# Designing a minibinder for a bacterial nucleotidyltransferase

The target is a bacterial nucleotidyltransferase, or possibly one domain of it.

Target sequence: MNKTTRWKQRFDNLKKSFTFLKKSIDKKNYNELEMSGLIKAFELTFELSWKTLKDYLEAQGIEEKFPRSVIKSAFSAQIITDGHIWIEMLDKRNEFSHTYDEESVKKIVKMIKTKYFSSIEQLYDYLQSKYQEEINE

Starting binder sequence: SLEEIIEPAIDILKAIIELLSLMFQPNDNEDAGSEEGEEVLRENQEEAVKIALQMIDFIIIYVIRKLKELKEQQ

Predicted starting complex, target first:
Amino acid sequence: MNKTTRWKQRFDNLKKSFTFLKKSIDKKNYNELEMSGLIKAFELTFELSWKTLKDYLEAQGIEEKFPRSVIKSAFSAQIITDGHIWIEMLDKRNEFSHTYDEESVKKIVKMIKTKYFSSIEQLYDYLQSKYQEEINE
Amino acid sequence: SLEEIIEPAIDILKAIIELLSLMFQPNDNEDAGSEEGEEVLRENQEEAVKIALQMIDFIIIYVIRKLKELKEQQ
């Protein structure tokens, strides 16, 4: 498998987690477990997103090994539009996995729904578009 | 009530099973059987399992807490 094929393999898995996250985002009311599930679906989707982005950049000839460098290069290449939001998500990812108190969980859910999901969706739409271009070639 | 504690836990477990089923489905692209393609799939599956195990741990903590609260109301 070459580098172009690798990012498509990761994107297929990202699509699965993104679809699951989108269903979770569309709910109006959440019990405590549903809020935690949304956060975990977001964690998975974020991890798959930056790793897919890394592989995509490598297919474009840009080798970045670390998540922060991947995000910075993607912003410079205009692949993502909200570079500061992506850095914020990266800096907060450990907080997401260790948060159990109800008030913190509600705050994180609000940030995901109002701010983080749209940034993930923008990248997803970009990569989906690039996936379709390569199929048609 | 006990049902009000157990039903949400069951619903989340069903969602975890759905997510894992999706992540363990073979990819449809041409290179899915290659060594690198299998490595990518394995890596993503490991991340999904890690997330699922963390959710299971949280469910256990939640149920135990709610059962204790229910007992204290009696």
């Amino acid at each position: 498998m070459n580098k172009t094929t690798r990012w498509k393999q990761r994107f297929d898995n990202l699509k699965k987690s993104f679809t699951f996250l989108k269903k979770s985002i569309d709910k109006k009311n959440y019990n405590e477990l549903e809020m935690s599930g949304l956060i975990k679906a977001f964690e998975l989707t974020f991890e798959l997103s930056w790793k897919t982005l890394k592989d995509y950049l490598e297919a474009q000839g840009i080798e970045e090994k670390f998540p922060r460098s991947v995000i910075k290069s993607a912003f410079s290449a205009q692949i993502i539009t909200d570079g500061h939001i992506w850095i914020e998500m990266l800096d907060k990812r450990n907080e997401f996995s260790h948060t159990y108190d109800e008030e913190s969980v509600k705050k994180i859910v609000k940030m995901i729904k109002t701010k983080y999901f749209s940034s993930i969706e923008q990248l997803y739409d970009y990569l989906q578009s690039k996936y379709q271009e390569e199929i048609n070639e | 009530s006990l049902e009000e504690i157990i039903e949400p836990a069951i619903d989340i477990l069903k969602a975890i099973i759905e997510l894992l089923s999706l992540m363990f489905q073979p990819n449809d692209n041409e290179d899915a059987g290659s060594e690198e393609g299998e490595e990518v799939l394995r890596e993503n599956q490991e991340e999904a399992v890690k997330i699922a195990l963390q959710m299971i741990d949280f469910i256990i903590i939640y149920v135990i807490r709610k059962l204790k609260e229910l007992k204290e109301q009696q």

Nothing here is measured: every structure and every effect on binding is a model's prediction.

## Round 1: D28H

Q: D28H, in the loop between the binder's helices, would impair recognition of the target. True?

A: Not true; predicted recognition stays about steady. D28 only grazes the target's D12, and histidine finds no lasting partner, so this position seems to contribute little. The starting design remains the running best.

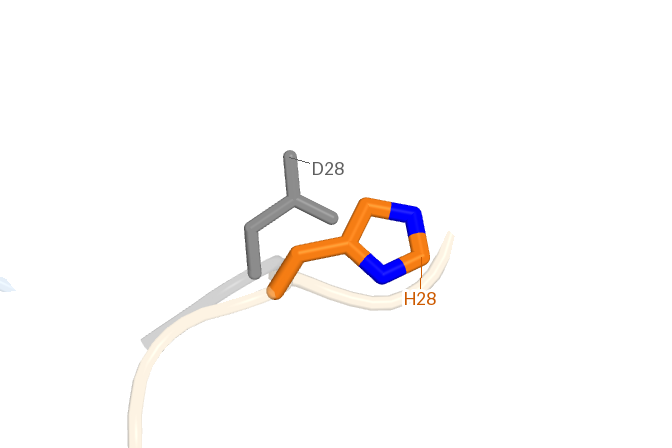
D28H, with no target residue near enough to draw; close-ups show the old side chain in gray, the new in orange and target residues in blue. Dashes in these pictures mark polar contacts in a single prediction; some don't hold up in repeat predictions, and the text doesn't count them.

## Round 2: A9Y

Q: In which direction does A9Y, in the binder's first helix, push binding?

A: Downward, the model predicts. A9 lightly brushes the target's L33, while the tyrosine variant cannot be placed on the target with confidence. There may be too little room for a ring, though without a reliable pose that is conjecture. A9 stays.

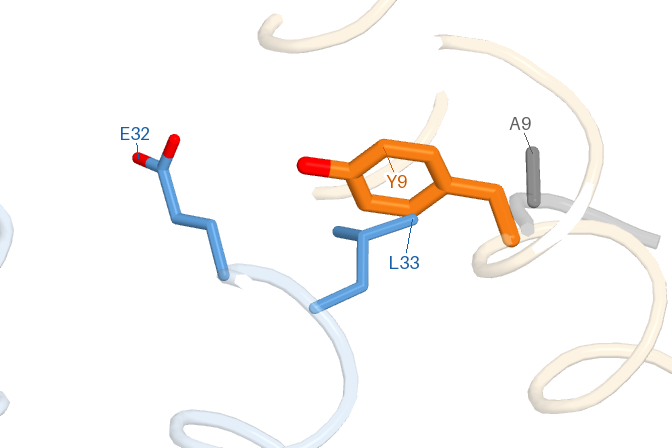
A9Y laid onto the earlier design's pose, beside target E32 and L33.

## Round 3: L41Q

Q: Does L41Q, in the second helix, leave binding increased, decreased or unchanged?

A: Increased, by prediction. Leucine hardly reaches the target's N13, whereas glutamine hydrogen-bonds to both Q9 and N13 of the target. Amide groups can donate and accept hydrogen bonds, which probably suits this polar patch better than a hydrocarbon does. L41Q enters the running best.

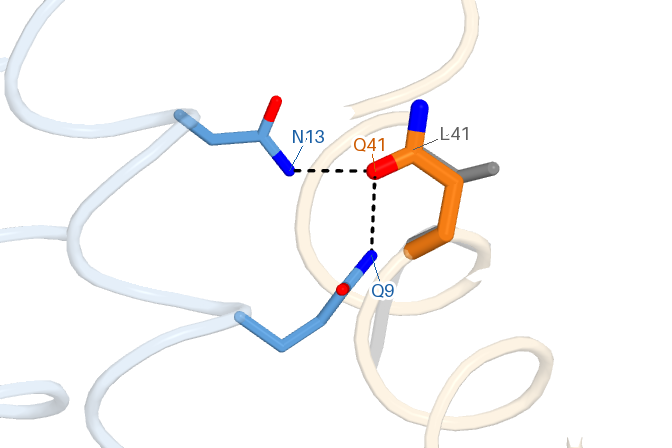
L41Q with target Q9 and N13.

## Round 4: N44R+K66S

Q: Is the interaction likely to be reinforced by N44R+K66S, both in the second helix?

A: No, it is predicted to be badly undermined. The binder's N44 hydrogen-bonds to target R10 and rests against N13 and L48, while its K66 only skims target E32. With both replaced, no dependable pose emerges. A long, positive arginine beside the target's R10 is a plausible culprit, but the two effects cannot be separated. Neither change is kept.

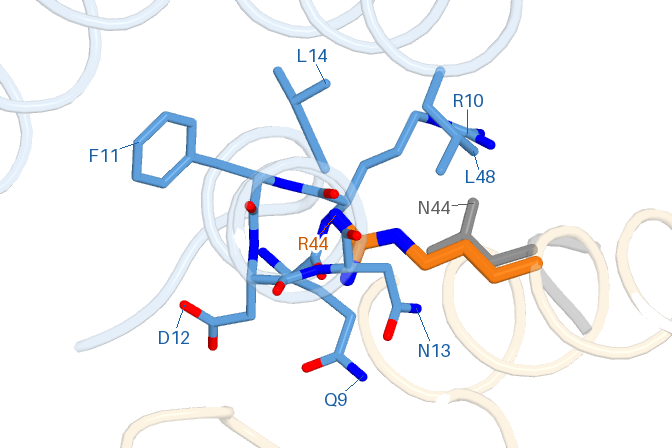
N44R laid onto the earlier design's pose, among target residues including R10, N13 and L48.

## Round 5: E47Q+K66N

Q: Should E47Q+K66N, also in the second helix, be considered a gain-of-binding variant?

A: No, it is expected to lose binding. The binder's E47 lies against target L44 and close to the target's own E47, a pairing of like charges. Glutamine removes that pairing and keeps the L44 contact, and binder I51 now touches target E43. Meanwhile, N66 gives up the lysine's faint contact with target E32.

Relieving repulsion ought to help, so the contacts do not readily explain the loss. K66 is replaced in both this round and the previous one, but never alone. Both changes are dropped.

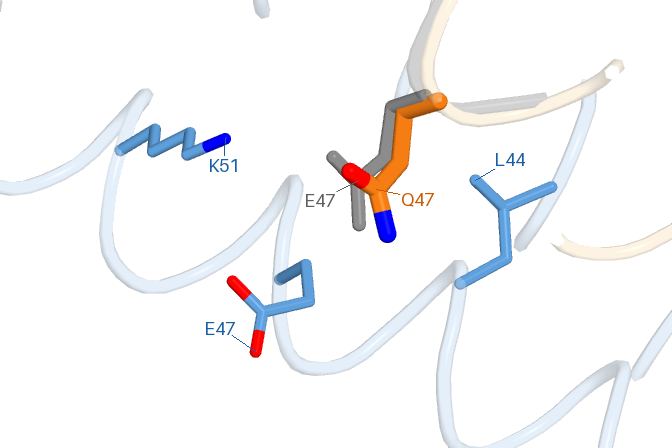
E47Q with target L44, E47 and K51.

## Round 6: V40L+F58N

Q: Does V40L+F58N, at opposite ends of the second helix's binding face, disrupt association with the target?

A: No, modelled association is promoted. At binder position 40, leucine keeps valine's contacts with target R6 and Q9 but lets go of R10. At 58, phenylalanine's packing against target K40 and Y100 gives way to a hydrogen bond from asparagine to target S36.

Elsewhere, binder E43 gains a salt bridge to target K51, binder N27 bonds to N13, and binder M23 shifts from N13 to S17. Binder L22 loses its backbone bond to K16, and Q41 its bond to N13. With so much rearranged, neither change can claim the gain alone. Both join the running best.

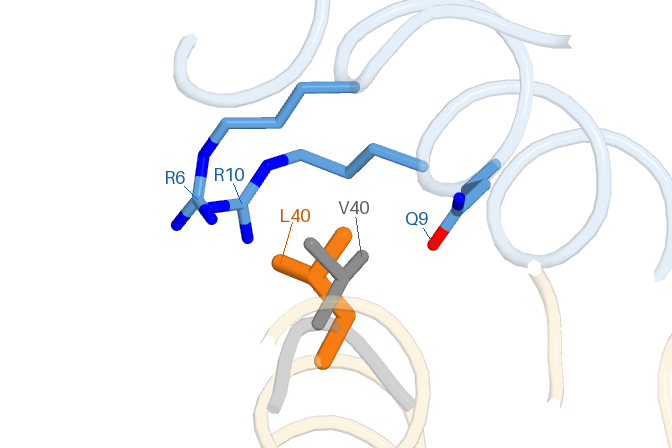
V40L with target R6, Q9 and R10.

## Round 7: A15Q+E18A

Q: A15Q+E18A, in the first helix, would impair recognition of the target. True?

A: True, predicted recognition is severely impaired. Binder Q15 still touches target F20, as alanine does, but A18 cannot replace glutamate's salt bridge to target K23. Binder D11 also comes near the like-charged target E34, and binder N27 and N44 lose their hydrogen bonds to N13. The missing bridge and a larger, polar residue against F20 could each contribute. The pair is discarded.

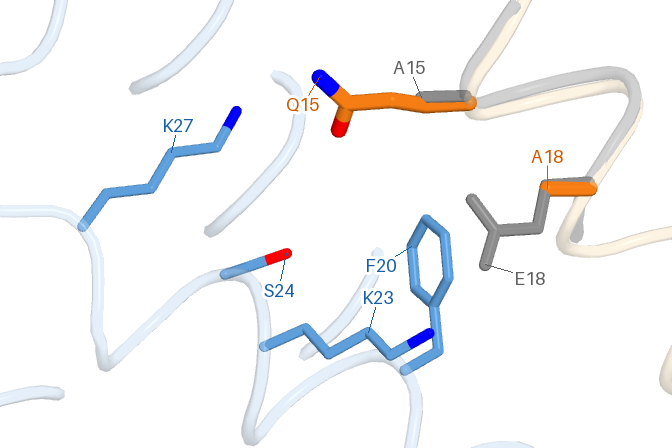
A15Q+E18A with target F20, K23, S24 and K27.

## Round 8: L22I

Q: Which way does L22I, late in the first helix, move binding?

A: Downward, according to the model. Leucine and isoleucine both lie against the target's K16, so the contacts offer no explanation. Isoleucine branches closer to the backbone and is somewhat less comfortable in a helix, which might matter. The running best keeps L22.

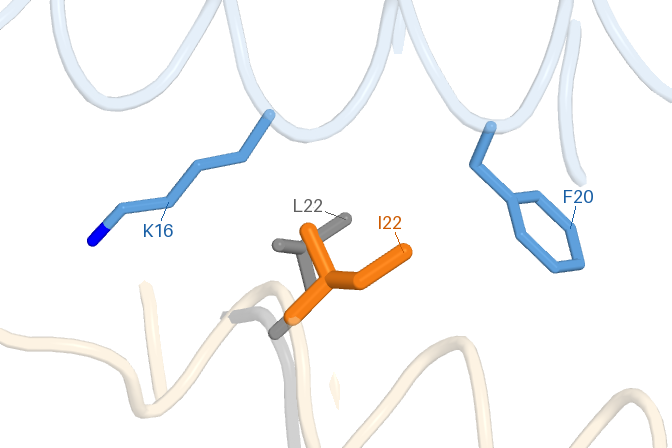
L22I with target K16 and F20.

## Round 9: E36D+Y62M

Q: Is binding increased, decreased or unchanged by E36D+Y62M, in the second helix?

A: Sharply decreased, in the prediction. Binder E36 forms a salt bridge with target R6, and binder Y62 covers target E32 and L33. The variant has no trustworthy pose. Aspartate keeps the charge but shortens the reach, and methionine lacks tyrosine's broad ring, so both ends of the interface may loosen together. Neither change is adopted.

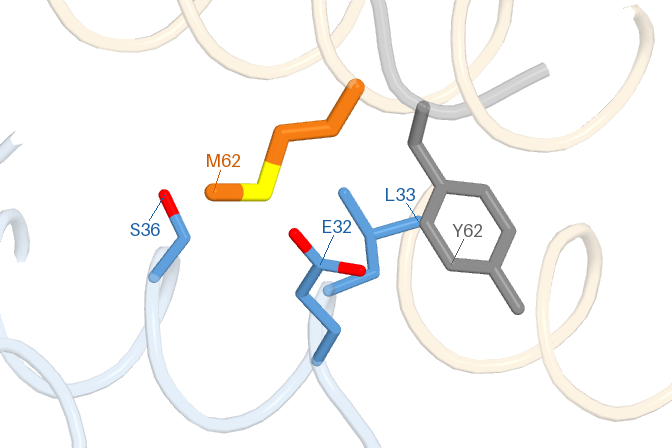
Y62M with target E32, L33 and S36.

## Round 10: L22E

Q: Is L22E, in the first helix, likely to reinforce the interaction?

A: No, the model has it greatly undermined. Glutamate might seem a natural partner for the target's K16, yet no salt bridge appears, and a backbone hydrogen bond replaces leucine's packing. Binder M23 also leaves target S17, and binder N27 and N44 lose their bonds to N13.

A lysine offers a hydrocarbon stem as well as a charged tip. Taken with round 8, this suggests that position 22 needs a nonpolar side chain on that stem, and that its shape matters too. L22 stays.

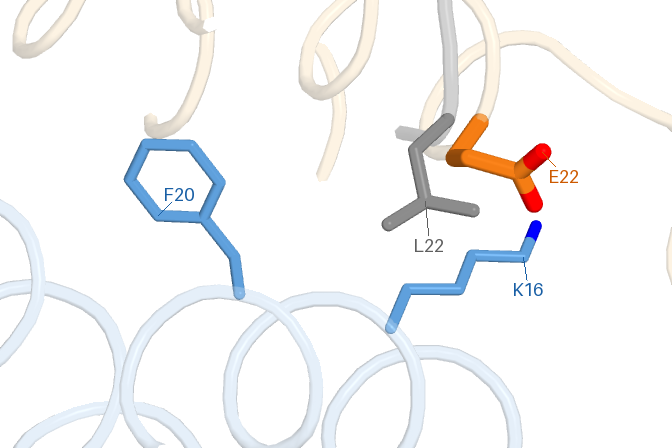
L22E with target K16 and F20.

## Round 11: E43Q

Q: Does E43Q, in the second helix, count as a gain-of-binding variant?

A: No, it loses predicted binding. The binder's E43 forms salt bridges with target R10 and K51, while glutamine holds neither. New contacts with target M1 and Q9 appear elsewhere, and the binder's loop loses bonds to D12 and Q9. Since the two side chains are nearly the same size, the negative charge is probably what counts. E43 is retained.

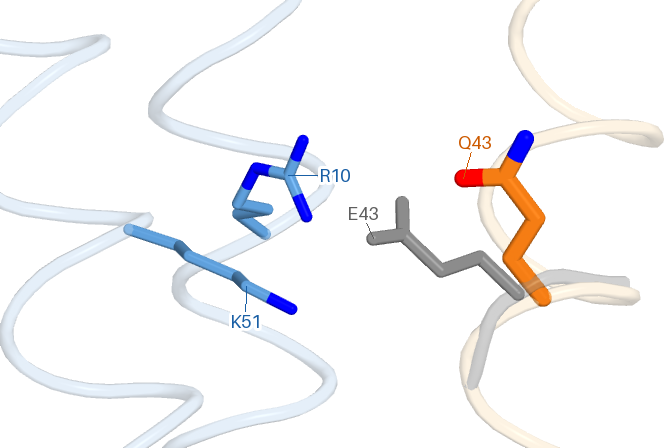
E43Q with target R10 and K51.

## Round 12: M23F

Q: Does M23F, at the end of the first helix, disrupt association with the target?

A: Yes, modelled association is heavily disrupted. Methionine touches target K16 and S17, and phenylalanine adds N13, L44 and L48. Some hydrogen bonds form elsewhere, but the binder's loop loses its bonds from Q25 to target K16, N27 to N13 and N29 to D12. The rigid ring may win its extra contact by displacing the loop. M23 remains.

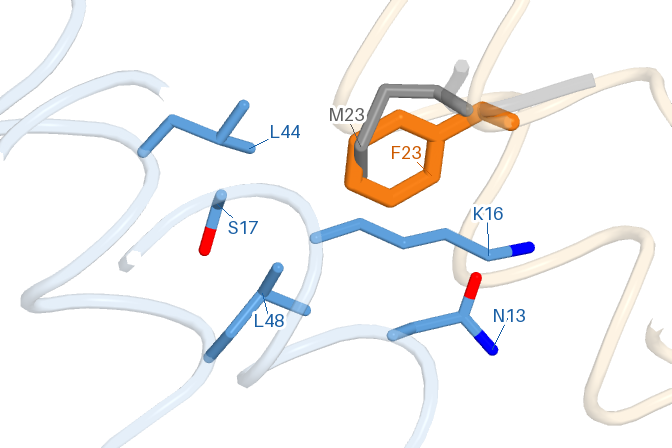
M23F with target N13, K16, S17, L44 and L48.

## Round 13: N58R

Q: N58R, in the second helix, would impair recognition of the target. True?

A: Not true; computed recognition holds roughly level. Arginine trades asparagine's bond to target S36 for one to the backbone of T99, and leans on Y100. Binder M55 gains contact with target S36 and G37, while binder I12 loses E34. These exchanges appear to cancel, and the running best keeps N58.

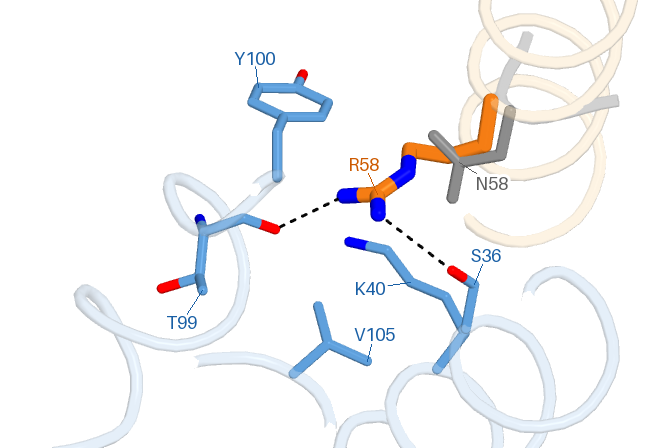
N58R with target S36, K40, T99, Y100 and V105.

## Round 14: L22I+N44D

Q: In which direction does L22I+N44D, with a change in each helix, push binding?

A: Strongly upward, the model predicts. Binder I22 sits against target K16 just as leucine does. Binder D44 preserves asparagine's hydrogen bond to target N13 and adds a salt bridge to R10 and contact with L48. Nearby, binder L40 regains R10 and Q41 bonds to Q9 and N13, although D31 loses a backbone bond to Q9.

L22I alone is unfavorable on this same background in round 8, so N44D probably drives the gain, though it is never tried singly. A negative charge beside R10 also fits the poor showing of the arginine variant in round 4. Both changes enter the running best.

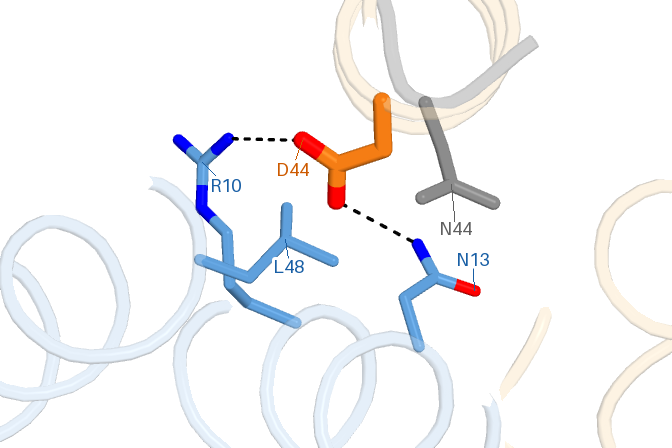
N44D with target R10, N13 and L48.

## Round 15: N29T+D31G

Q: How should the effect of N29T+D31G, in the loop, be classified: binding increased, decreased or unchanged?

A: Essentially unchanged, by prediction. Binder N29 hydrogen-bonds to target Y131, whereas threonine bonds to D12 and touches K8 and Q9. Position 31 only brushes target Q9 with either residue. This stretch of loop seems to accept alternative contacts, and the running best stands.

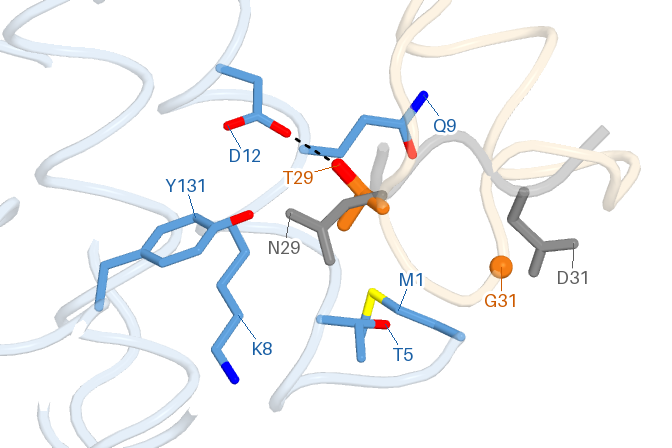
N29T+D31G with target residues including K8, Q9, D12 and Y131.

## Round 16: Q54Y

Q: Is the interaction likely to be reinforced by Q54Y, in the second helix?

A: No, it is expected to be undermined. The binder's Q54 both lies along target K40 and hydrogen-bonds to it. Tyrosine keeps only the packing, so the lost bond is the likeliest cause. Q54 stays.

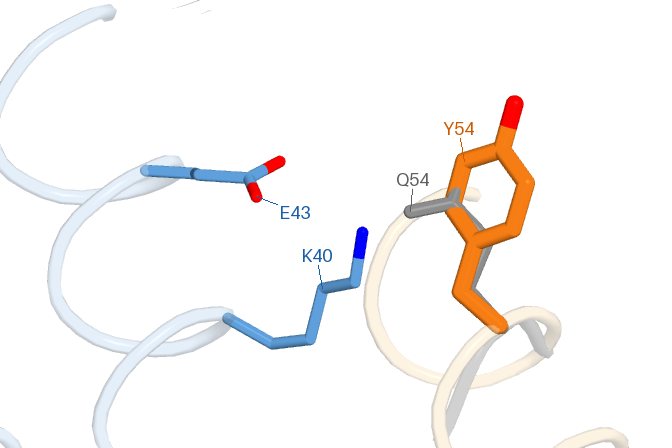
Q54Y with target K40 and E43.

## The final design

The best design overall comes from round 14. It carries L22I+V40L+L41Q+N44D+F58N, has a confidently modelled interface, and is predicted to bind far better than the starting design.

Final binder sequence: SLEEIIEPAIDILKAIIELLSIMFQPNDNEDAGSEEGEELQREDQEEAVKIALQMIDNIIIYVIRKLKELKEQQ

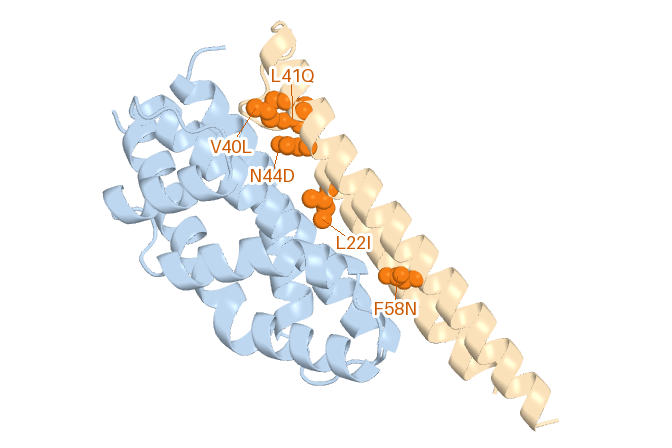
The final complex, with the target pale blue, the binder pale orange and side chains that differ from the start as orange spheres.

## What this target wants

The predictions favor acidic side chains at binder positions 43 and 44, where both pair with target R10 and E43 also reaches K51. They favor hydrogen-bonding amides at 41, facing target Q9 and N13, and at 54, facing K40. Either asparagine or arginine serves at 58.

Nonpolar packing carries much of the remaining modelled interface: binder A15 and L19 on target F20, L19 and I51 on target L44, I12 and I59 on L33, and L40 along R6, Q9 and R10. Position 22 appears to want leucine or isoleucine against target K16, with the flexible M23 beside it. Binder A15, E18, E36, E47, Y62 and K66 look worth keeping, although the evidence comes only from paired changes. Loop positions 28, 29 and 31 tolerate the changes tried.

The predictions argue against aromatic rings at 9, 23 and 54, glutamate at 22, a neutral residue at 43 and, less certainly, a positive charge at 44. On this surface, they tend to reward well-placed charges and hydrogen bonds over added bulk.